Biochemist: An asparagine on one of the target's helices takes hydrogen bonds from both the framework and CDR3 of our starting nanobody. The target is a response regulator receiver protein from Alphaproteobacteria.

Its sequence is: MSSDAPDRILIVEDEDNIALALSHVLKREGMEVSRATDGEAGLKAIRDTRPDLVLLDVMLPTMSGYEVCQAVRADRELAGIKILIMTARGNAMEQRKGLALGADGFIAKPFDLSKLLERTRALLAGEAESSNA

The starting nanobody is: QVQLVESGGGLVQAGGSLRLSCAASGISSTILVMAWYRQDPGKQRALVARILDDGRANYDDSVKGRFTISRDNAKNTVHLQMNSLKPEDTAVYYCNAILAKEVYQYWGQGTQVTVSS

Predicted starting complex, target first:
């Protein structure tokens, strides 16, 4: 029997090349990665597959990342899923809004992939408290 | 500072070939994705082809079988071999890169490809 199953990451990002770069890096770290291209597809994928962590862009077609975060937190069956919001660089107001809506963490764009991996691993390691920037 | 410089564009007759090249300089980390985009007058840039640092490539359906993307990781260059060119391939072609250190799309200034009938 092999050890633990790989962590399952959902990327919700409408920019194809960004999503590809993220997926490529996360897969090299041994994670199982899937992608949704807009907010409604992202929320459906969250409901259908129950990922361990969602990398969630704010600026999305159909539903914003904030609306997706709200919907996930409002559903008792999904509320434990980790959400890392990817937000526009330097926007402290968006970070505060995301925390108020229940996100577990944030990373500002443009971001260093090593920082993204560090935050992702911390959240997946079962931190009991929300991460603050 | 990261700079992308395209070359190899120009005028060619239908059925002909061109090879576009793009050199990246100021690189301080692995380039994860290198790509070619095209822009038609009055339209947004559209992906033509992209290639990962491990060599995997993806193509727009309209160019499959005619165009080949390749990269040289040691030289931080990407190439687009464009065969069987059609007048519809006429556009400005842009080099694009995404680095591991900073998830940000870098762009070249573009090179004109014109295919005459």
């Amino acid at each position: 029997m092999s050890s633990d199953a790989p962590d399952r990451i959902l990327i919700v990002e409408d920019e194809d090349n960004i999503a590809l770069a993220l997926s490529h890096v996360l897969k090299r770290e041994g994670m199982e990665v899937s992608r949704a291209t807009d907010g409604e597809a992202g929320l459906k994928a969250i409901r259908d597959t129950r990922p361990d962590l969602v990398l969630l862009d704010v600026m999305l077609p159909t539903m914003s990342g904030y609306e997706v975060c709200q919907a996930v937190r409002a559903d008792r069956e999904l509320a434990g899923i980790k959400i890392l919001i990817m937000t526009a660089r330097g926007n402290a107001m968006e970070q505060r809004k995301g925390l108020a809506l229940g996100a577990d963490g944030f990373i500002a764009k443009p971001f260093d992939l090593s920082k993204l991996l560090e935050r992702t691993r911390a959240l997946l390691a079962g931190e009991a408290e929300s991460s603050n920037a | 500072q990261v700079q992308l410089v395209e070359s190899g564009g120009g005028l060619v007759q239908a059925g002909g070939s061109l090879r576009l090249s793009c050199a990246a300089s100021g690189i301080s980390s692995t380039i994860l994705v290198m790509a070619w985009y095209r822009q038609d007058p009055g339209k947004q840039r559209a992906l033509v082809a992209r290639i990962l640092d491990d060599g995997r490539a993806n193509y727009d359906d309209s160019v499959k079988g005619r165009f080949t993307i390749s990269r040289d990781n040691a030289k931080n260059t990407v190439h687009l071999q464009m065969n069987s060119l059609k007048p519809e391939d006429t556009a400005v072609y842009y080099c694009n890169a995404i680095l591991a250190k900073e998830v940000y799309q870098y762009w070249g200034q573009g090179t004109q490809v014109t295919v005459s009938s």

Structural biologist: That is target N17. Numbering runs sequentially along each chain, without an antibody scheme. Every verdict on binding rests on predicted structures, so structures and outcomes alike are computed rather than measured. Each round mutates the best binder so far, the parent sequence, and is judged against it.

Biochemist: Is the K101->S variant worth synthesizing if my goal is tighter binding?

Structural biologist: Probably not; predicted binding looks unchanged. In CDR3, K101 only grazes target F111, D112 and L113, and serine still grazes the first two, so little seems to be at stake. The parent sequence stays.

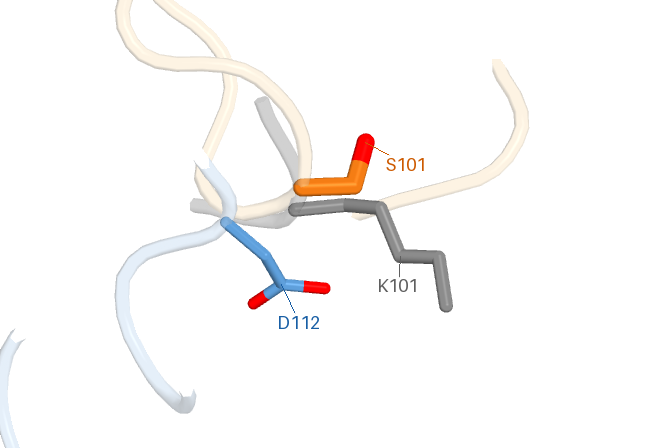
K101->S near target D112, with the old side chain gray, the new one orange and target residues blue. In every panel, a dashed line is a polar contact in that particular model; the text goes by what most predictions agree on, which may be fewer bonds.

Biochemist: Does binding rise after E102->S?

Structural biologist: Yes, it is predicted to rise. The CDR3 glutamate rests against target P110, whereas serine only brushes P110 and F111. Lighter contact doesn't explain the gain, but S102 joins the parent sequence.

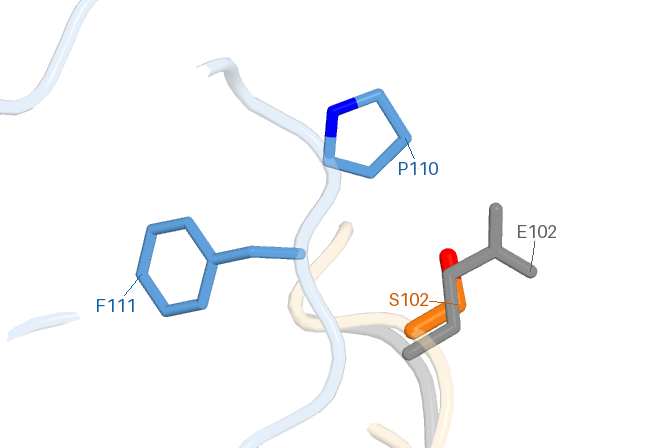
E102->S beside target P110 and F111.

Biochemist: Would I98->L with S102->R strengthen the binder's grip?

Structural biologist: No, the modelled grip weakens, so neither is kept. In CDR3, I98 lies against target N17, I18 and A21; leucine loses I18, while arginine leans on target P110. Binder Q105 gains a hydrogen bond to target N17, but binder V33 loses target A21. Leucine's different branching may fit the helix less well, though arginine could share the blame.

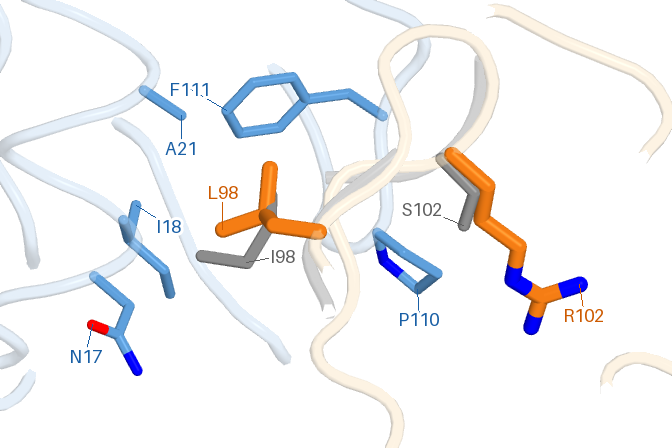
I98->L and S102->R with target N17, I18, A21, P110 and F111.

Biochemist: Does L52->T with K101->H help or hurt?

Structural biologist: It hurts badly in the prediction. In CDR2, L52 spans target L20 and H24. Threonine reaches only H24, and binder R56 loses its hydrogen bond to that histidine. Binder H101 stays as peripheral as the lysine, so I suspect the lost leucine. Both mutations are dropped.

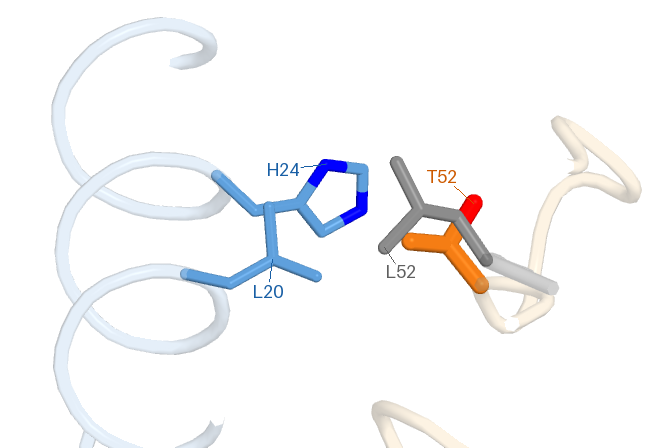
L52->T beside target L20 and H24.

Biochemist: Is L52->S alone worth synthesizing?

Structural biologist: No, it is expected to bind far worse, and leucine stays. No reliable binding pose emerges, so I can't describe new contacts. A small polar serine presumably cannot replace the nonpolar surface that leucine lays across target L20 and H24.

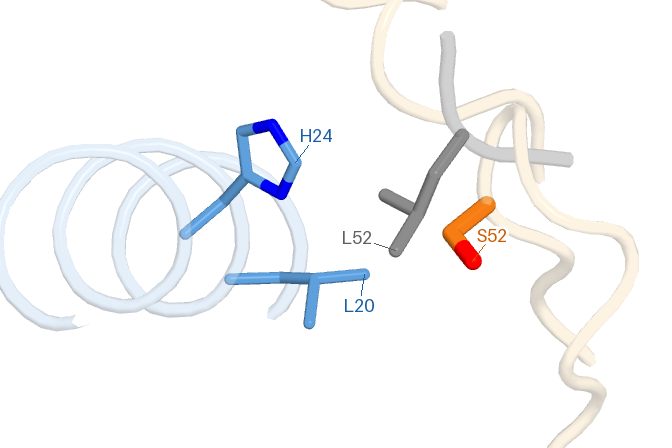
L52->S with target L20 and H24.

Biochemist: Tell me whether binding rises after I98->V with S102->D.

Structural biologist: No, predicted binding stays flat. Valine, beta-branched like isoleucine, preserves the contacts with target N17, I18 and A21. Aspartate meets target P110 and makes a backbone hydrogen bond to F111. Binder K101 adds a backbone bond to target D112, and binder L32 and V103 reach target A21 and L22, respectively. These extra contacts bring no clear advantage, and the parent sequence stands.

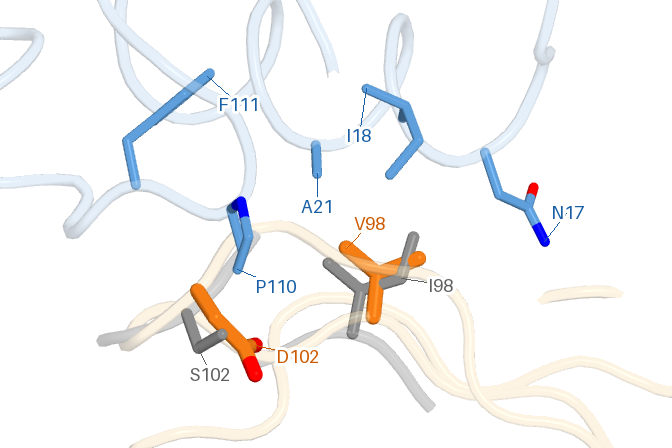
I98->V and S102->D with target N17, I18, A21, P110 and F111.

Biochemist: Would N58->D with Q105->N strengthen the grip?

Structural biologist: Yes, the pair strengthens computed binding, and both carry forward. Position 58 in CDR2 has no consistent target contact before or after. In CDR3, the shorter amide at 105 keeps the hydrogen bond to target E15 but gives up contact with I18 in this model. The contacts leave the gain unexplained, and neither mutation can be credited alone.

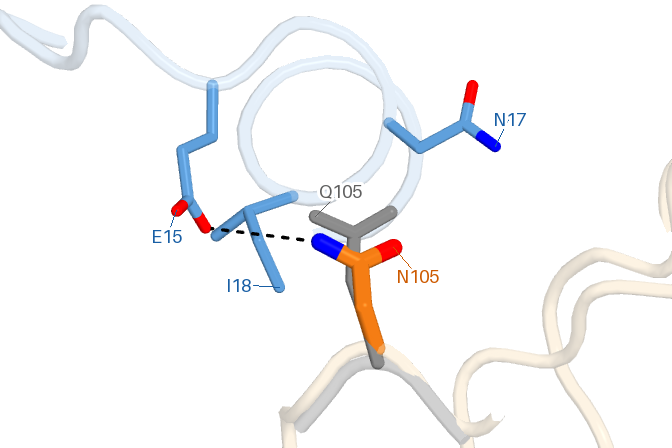
Q105->N near target E15, N17 and I18.

Biochemist: Does K101->R help or hurt?

Structural biologist: Neither, by prediction. Where lysine skims target F111 and D112, arginine settles against D112 and forms a salt bridge. Such a bridge may only repay the cost of taking water away from its charges. The parent sequence keeps lysine.

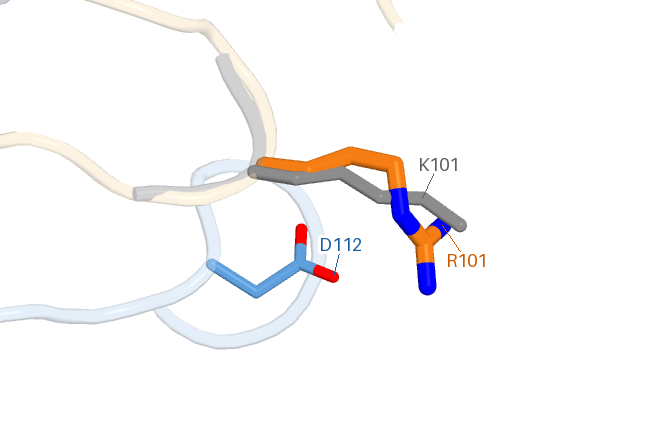
K101->R beside target D112.

Biochemist: Is a variant with L52->V and A100->I worth making?

Structural biologist: No, it is predicted to bind worse, so neither is kept. Valine holds target L20 but loses H24. In CDR3, I100 retains alanine's backbone hydrogen bond to target L113 and adds packing there. Meanwhile binder L32 loses L113, and binder K101 gains target D112. Valine may be too short for its site, although this round doesn't separate the mutations.

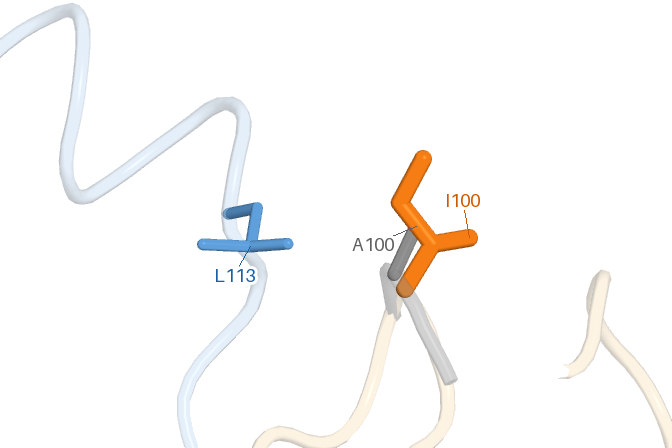
A100->I beside target L113.

Biochemist: Does binding rise after V103->Y?

Structural biologist: No, modelled binding falls sharply. In CDR3, V103 nestles against target I18 and F111 and pairs its backbone with that of F111. Tyrosine touches target A21, L22, F111 and L113, but loses I18 and the backbone hydrogen bond. I infer that the large ring pushes the loop out of register. Valine stays.

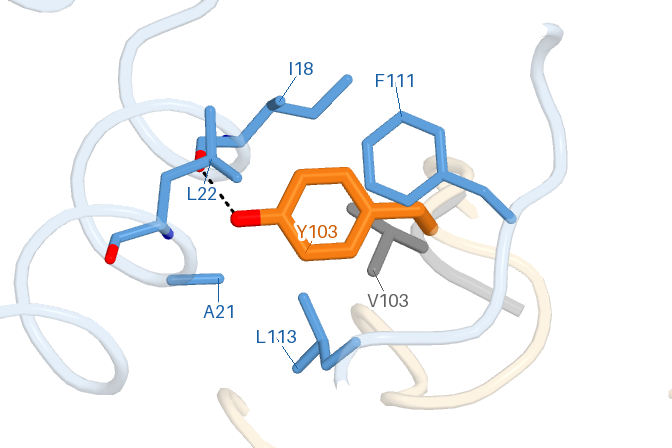
V103->Y among target I18, A21, L22, F111 and L113.

Biochemist: Would L52->Q with S102->T tighten the hold?

Structural biologist: No, the predicted hold is far weaker, and both are discarded. The binder can't be placed with confidence, so its new contacts are unknown. A polar amide is plausibly a poor substitute for leucine against target L20 and H24, but threonine's share is unresolved.

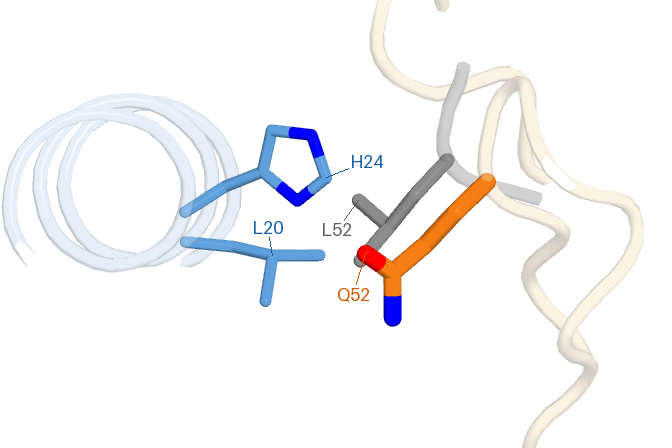
L52->Q with target L20 and H24.

Biochemist: Does L32->W with L52->D help or hurt?

Structural biologist: It is predicted to hurt severely, and both leucines stay. In the parent sequence, L32 of CDR1 contacts target A21, V25 and L113, while binder L52 covers target L20 and H24. The variant has no trustworthy pose. Tryptophan might crowd its patch, and aspartate would bring charge to a largely nonpolar contact; either could be responsible.

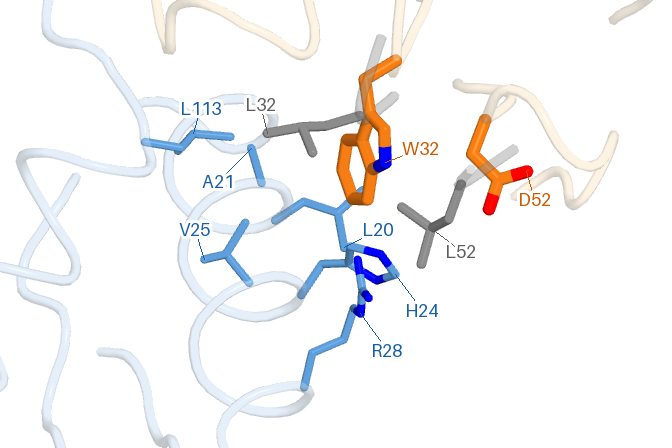
L32->W and L52->D with target L20, A21, H24, V25, R28 and L113.

Biochemist: Is L52->T with V103->N worth synthesizing?

Structural biologist: No, expected binding is far worse. Threonine again keeps target H24 and loses L20. Asparagine only brushes target I18, P110 and F111, without valine's backbone hydrogen bond. Binder N105 gains contact with target N17, but that apparently cannot offset the loss of hydrophobic packing. The parent sequence is unchanged.

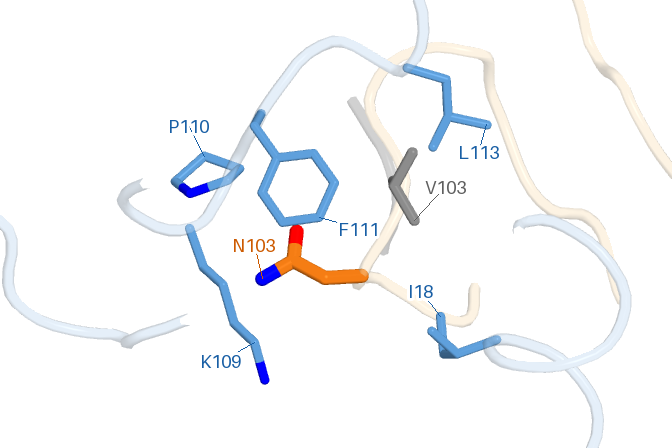
V103->N near target I18, K109, P110, F111 and L113.

Biochemist: Tell me whether binding rises after A35->L with N105->K.

Structural biologist: No, it falls in the prediction, and neither carries forward. In CDR1, A35 hardly reaches target N17, whereas leucine presses against it. Lysine turns the hydrogen bond with target E15 into a salt bridge. However, binder N96 loses its hydrogen bond to target N17, and binder I98 loses target A21. Added bulk may disturb the arrangement around N17, though either mutation could contribute.

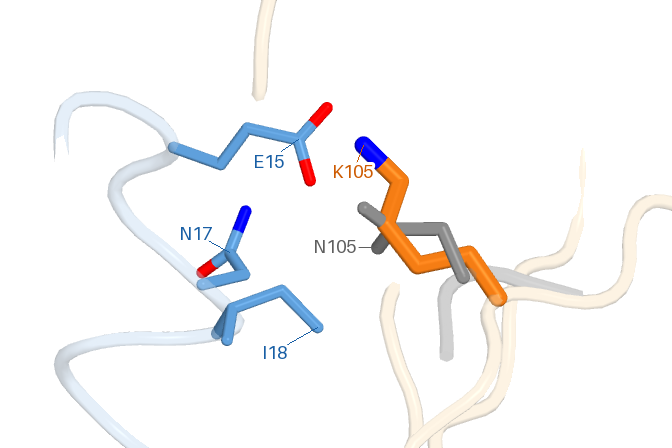
N105->K near target E15, N17 and I18.

Biochemist: Would V33->I with A100->F strengthen the grip?

Structural biologist: Yes, modelled binding strengthens, and both enter the parent sequence. In CDR1, I33 keeps valine's contacts with target L20 and A21. Binder F100 preserves the backbone bond to target L113 and now lies against V25, L113 and S114. Binder K101 gains target D112, while binder L32 gives up target L113. The ring may cover this mostly hydrophobic patch more fully, but its effect isn't isolated from the isoleucine's.

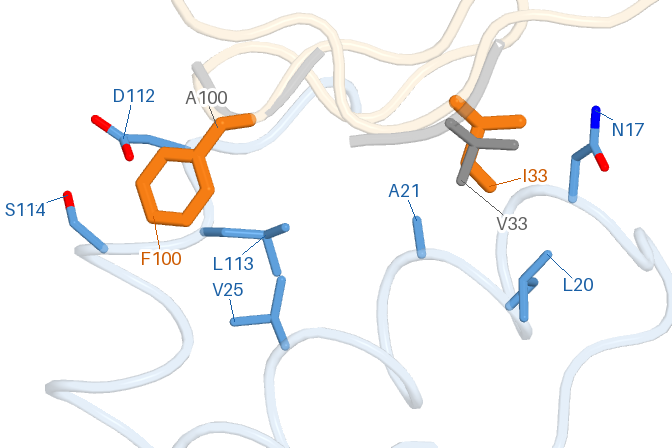
A100->F and V33->I with target N17, L20, A21, V25, D112, L113 and S114.

Biochemist: Does L99->W help or hurt?

Structural biologist: It helps predicted binding, and W99 is kept. Neither residue at this CDR3 position makes lasting contact with the target, so contacts don't explain the result. Tryptophan might steady the loop, but that is conjecture.

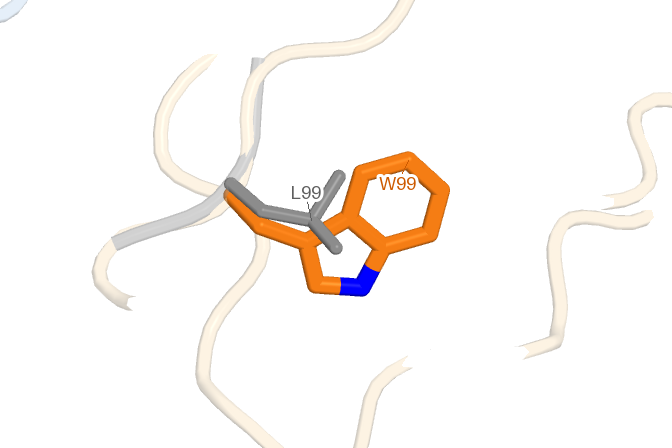
L99->W, with no target residue close enough to be drawn.

Biochemist: Is D54->S with D58->E worth making for tighter binding?

Structural biologist: Probably not; computed binding is about the same. Before and after, these CDR2 positions only skim the target, 54 at H24 and 58 at L20. Binder R56 loses its hydrogen bond to target H24 without an evident penalty, suggesting that bond is dispensable here. The parent sequence stays.

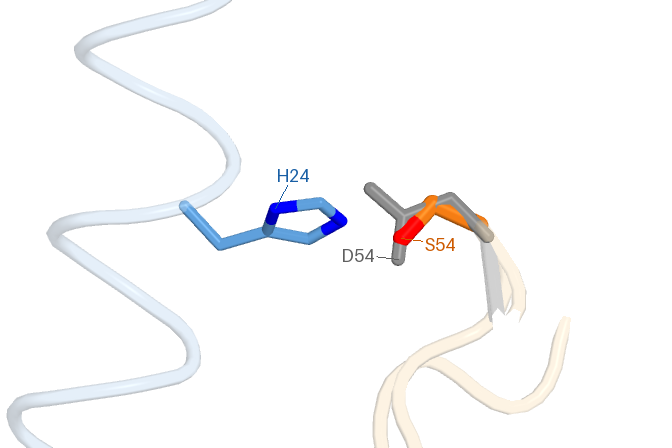
D54->S near target H24.

Biochemist: Which design comes out best overall?

Structural biologist: The one carrying V33->I, N58->D, L99->W, A100->F, E102->S and Q105->N. Its predicted binding is far better than the start's, and its interface is modelled with confidence.

Its sequence is: QVQLVESGGGLVQAGGSLRLSCAASGISSTILIMAWYRQDPGKQRALVARILDDGRADYDDSVKGRFTISRDNAKNTVHLQMNSLKPEDTAVYYCNAIWFKSVYNYWGQGTQVTVSS

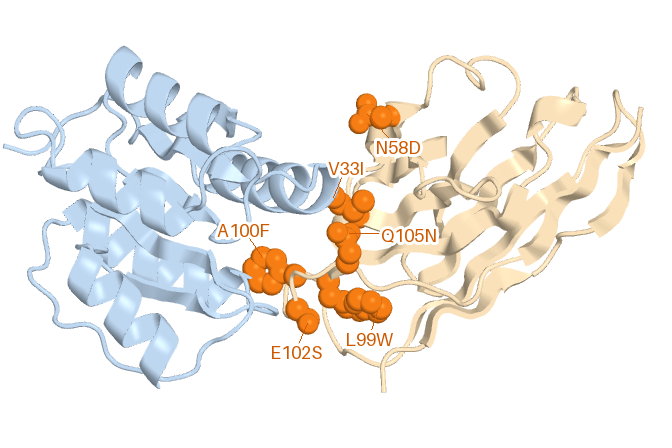
The whole final complex, with the target pale blue, the binder pale orange and side chains that differ from the start as orange spheres.

Biochemist: So what does this target want from a binder?

Structural biologist: The predictions favor hydrophobic side chains of well-matched size. The clearest cases are leucine at binder 52, spanning target L20 and H24, and a compact valine at 103, against target I18 and F111. Binder L32, I33 and a beta-branched residue at 98 cover the helix from target N17 to V25. Binder 100 accommodates an aromatic ring by target V25 and L113, favored together with I33, while the backbones of 100 and 103 pair with target L113 and F111.

Polar partners surround that core. Binder Y37, R50 and N96 hydrogen-bond to target N17, and binder D53 engages target H24 and R28, though no round varies them. Binder N105 bonds to target E15. The predictions also favor serine at 102 and tryptophan at 99, for reasons the contacts don't reveal.

They disfavor small or polar residues at 52, changes at 103 that cost its backbone bond, and possibly crowding around target N17. New salt bridges to target D112 or E15 come with no predicted gain in these variants, so preserving the hydrophobic fit and backbone pairing comes first.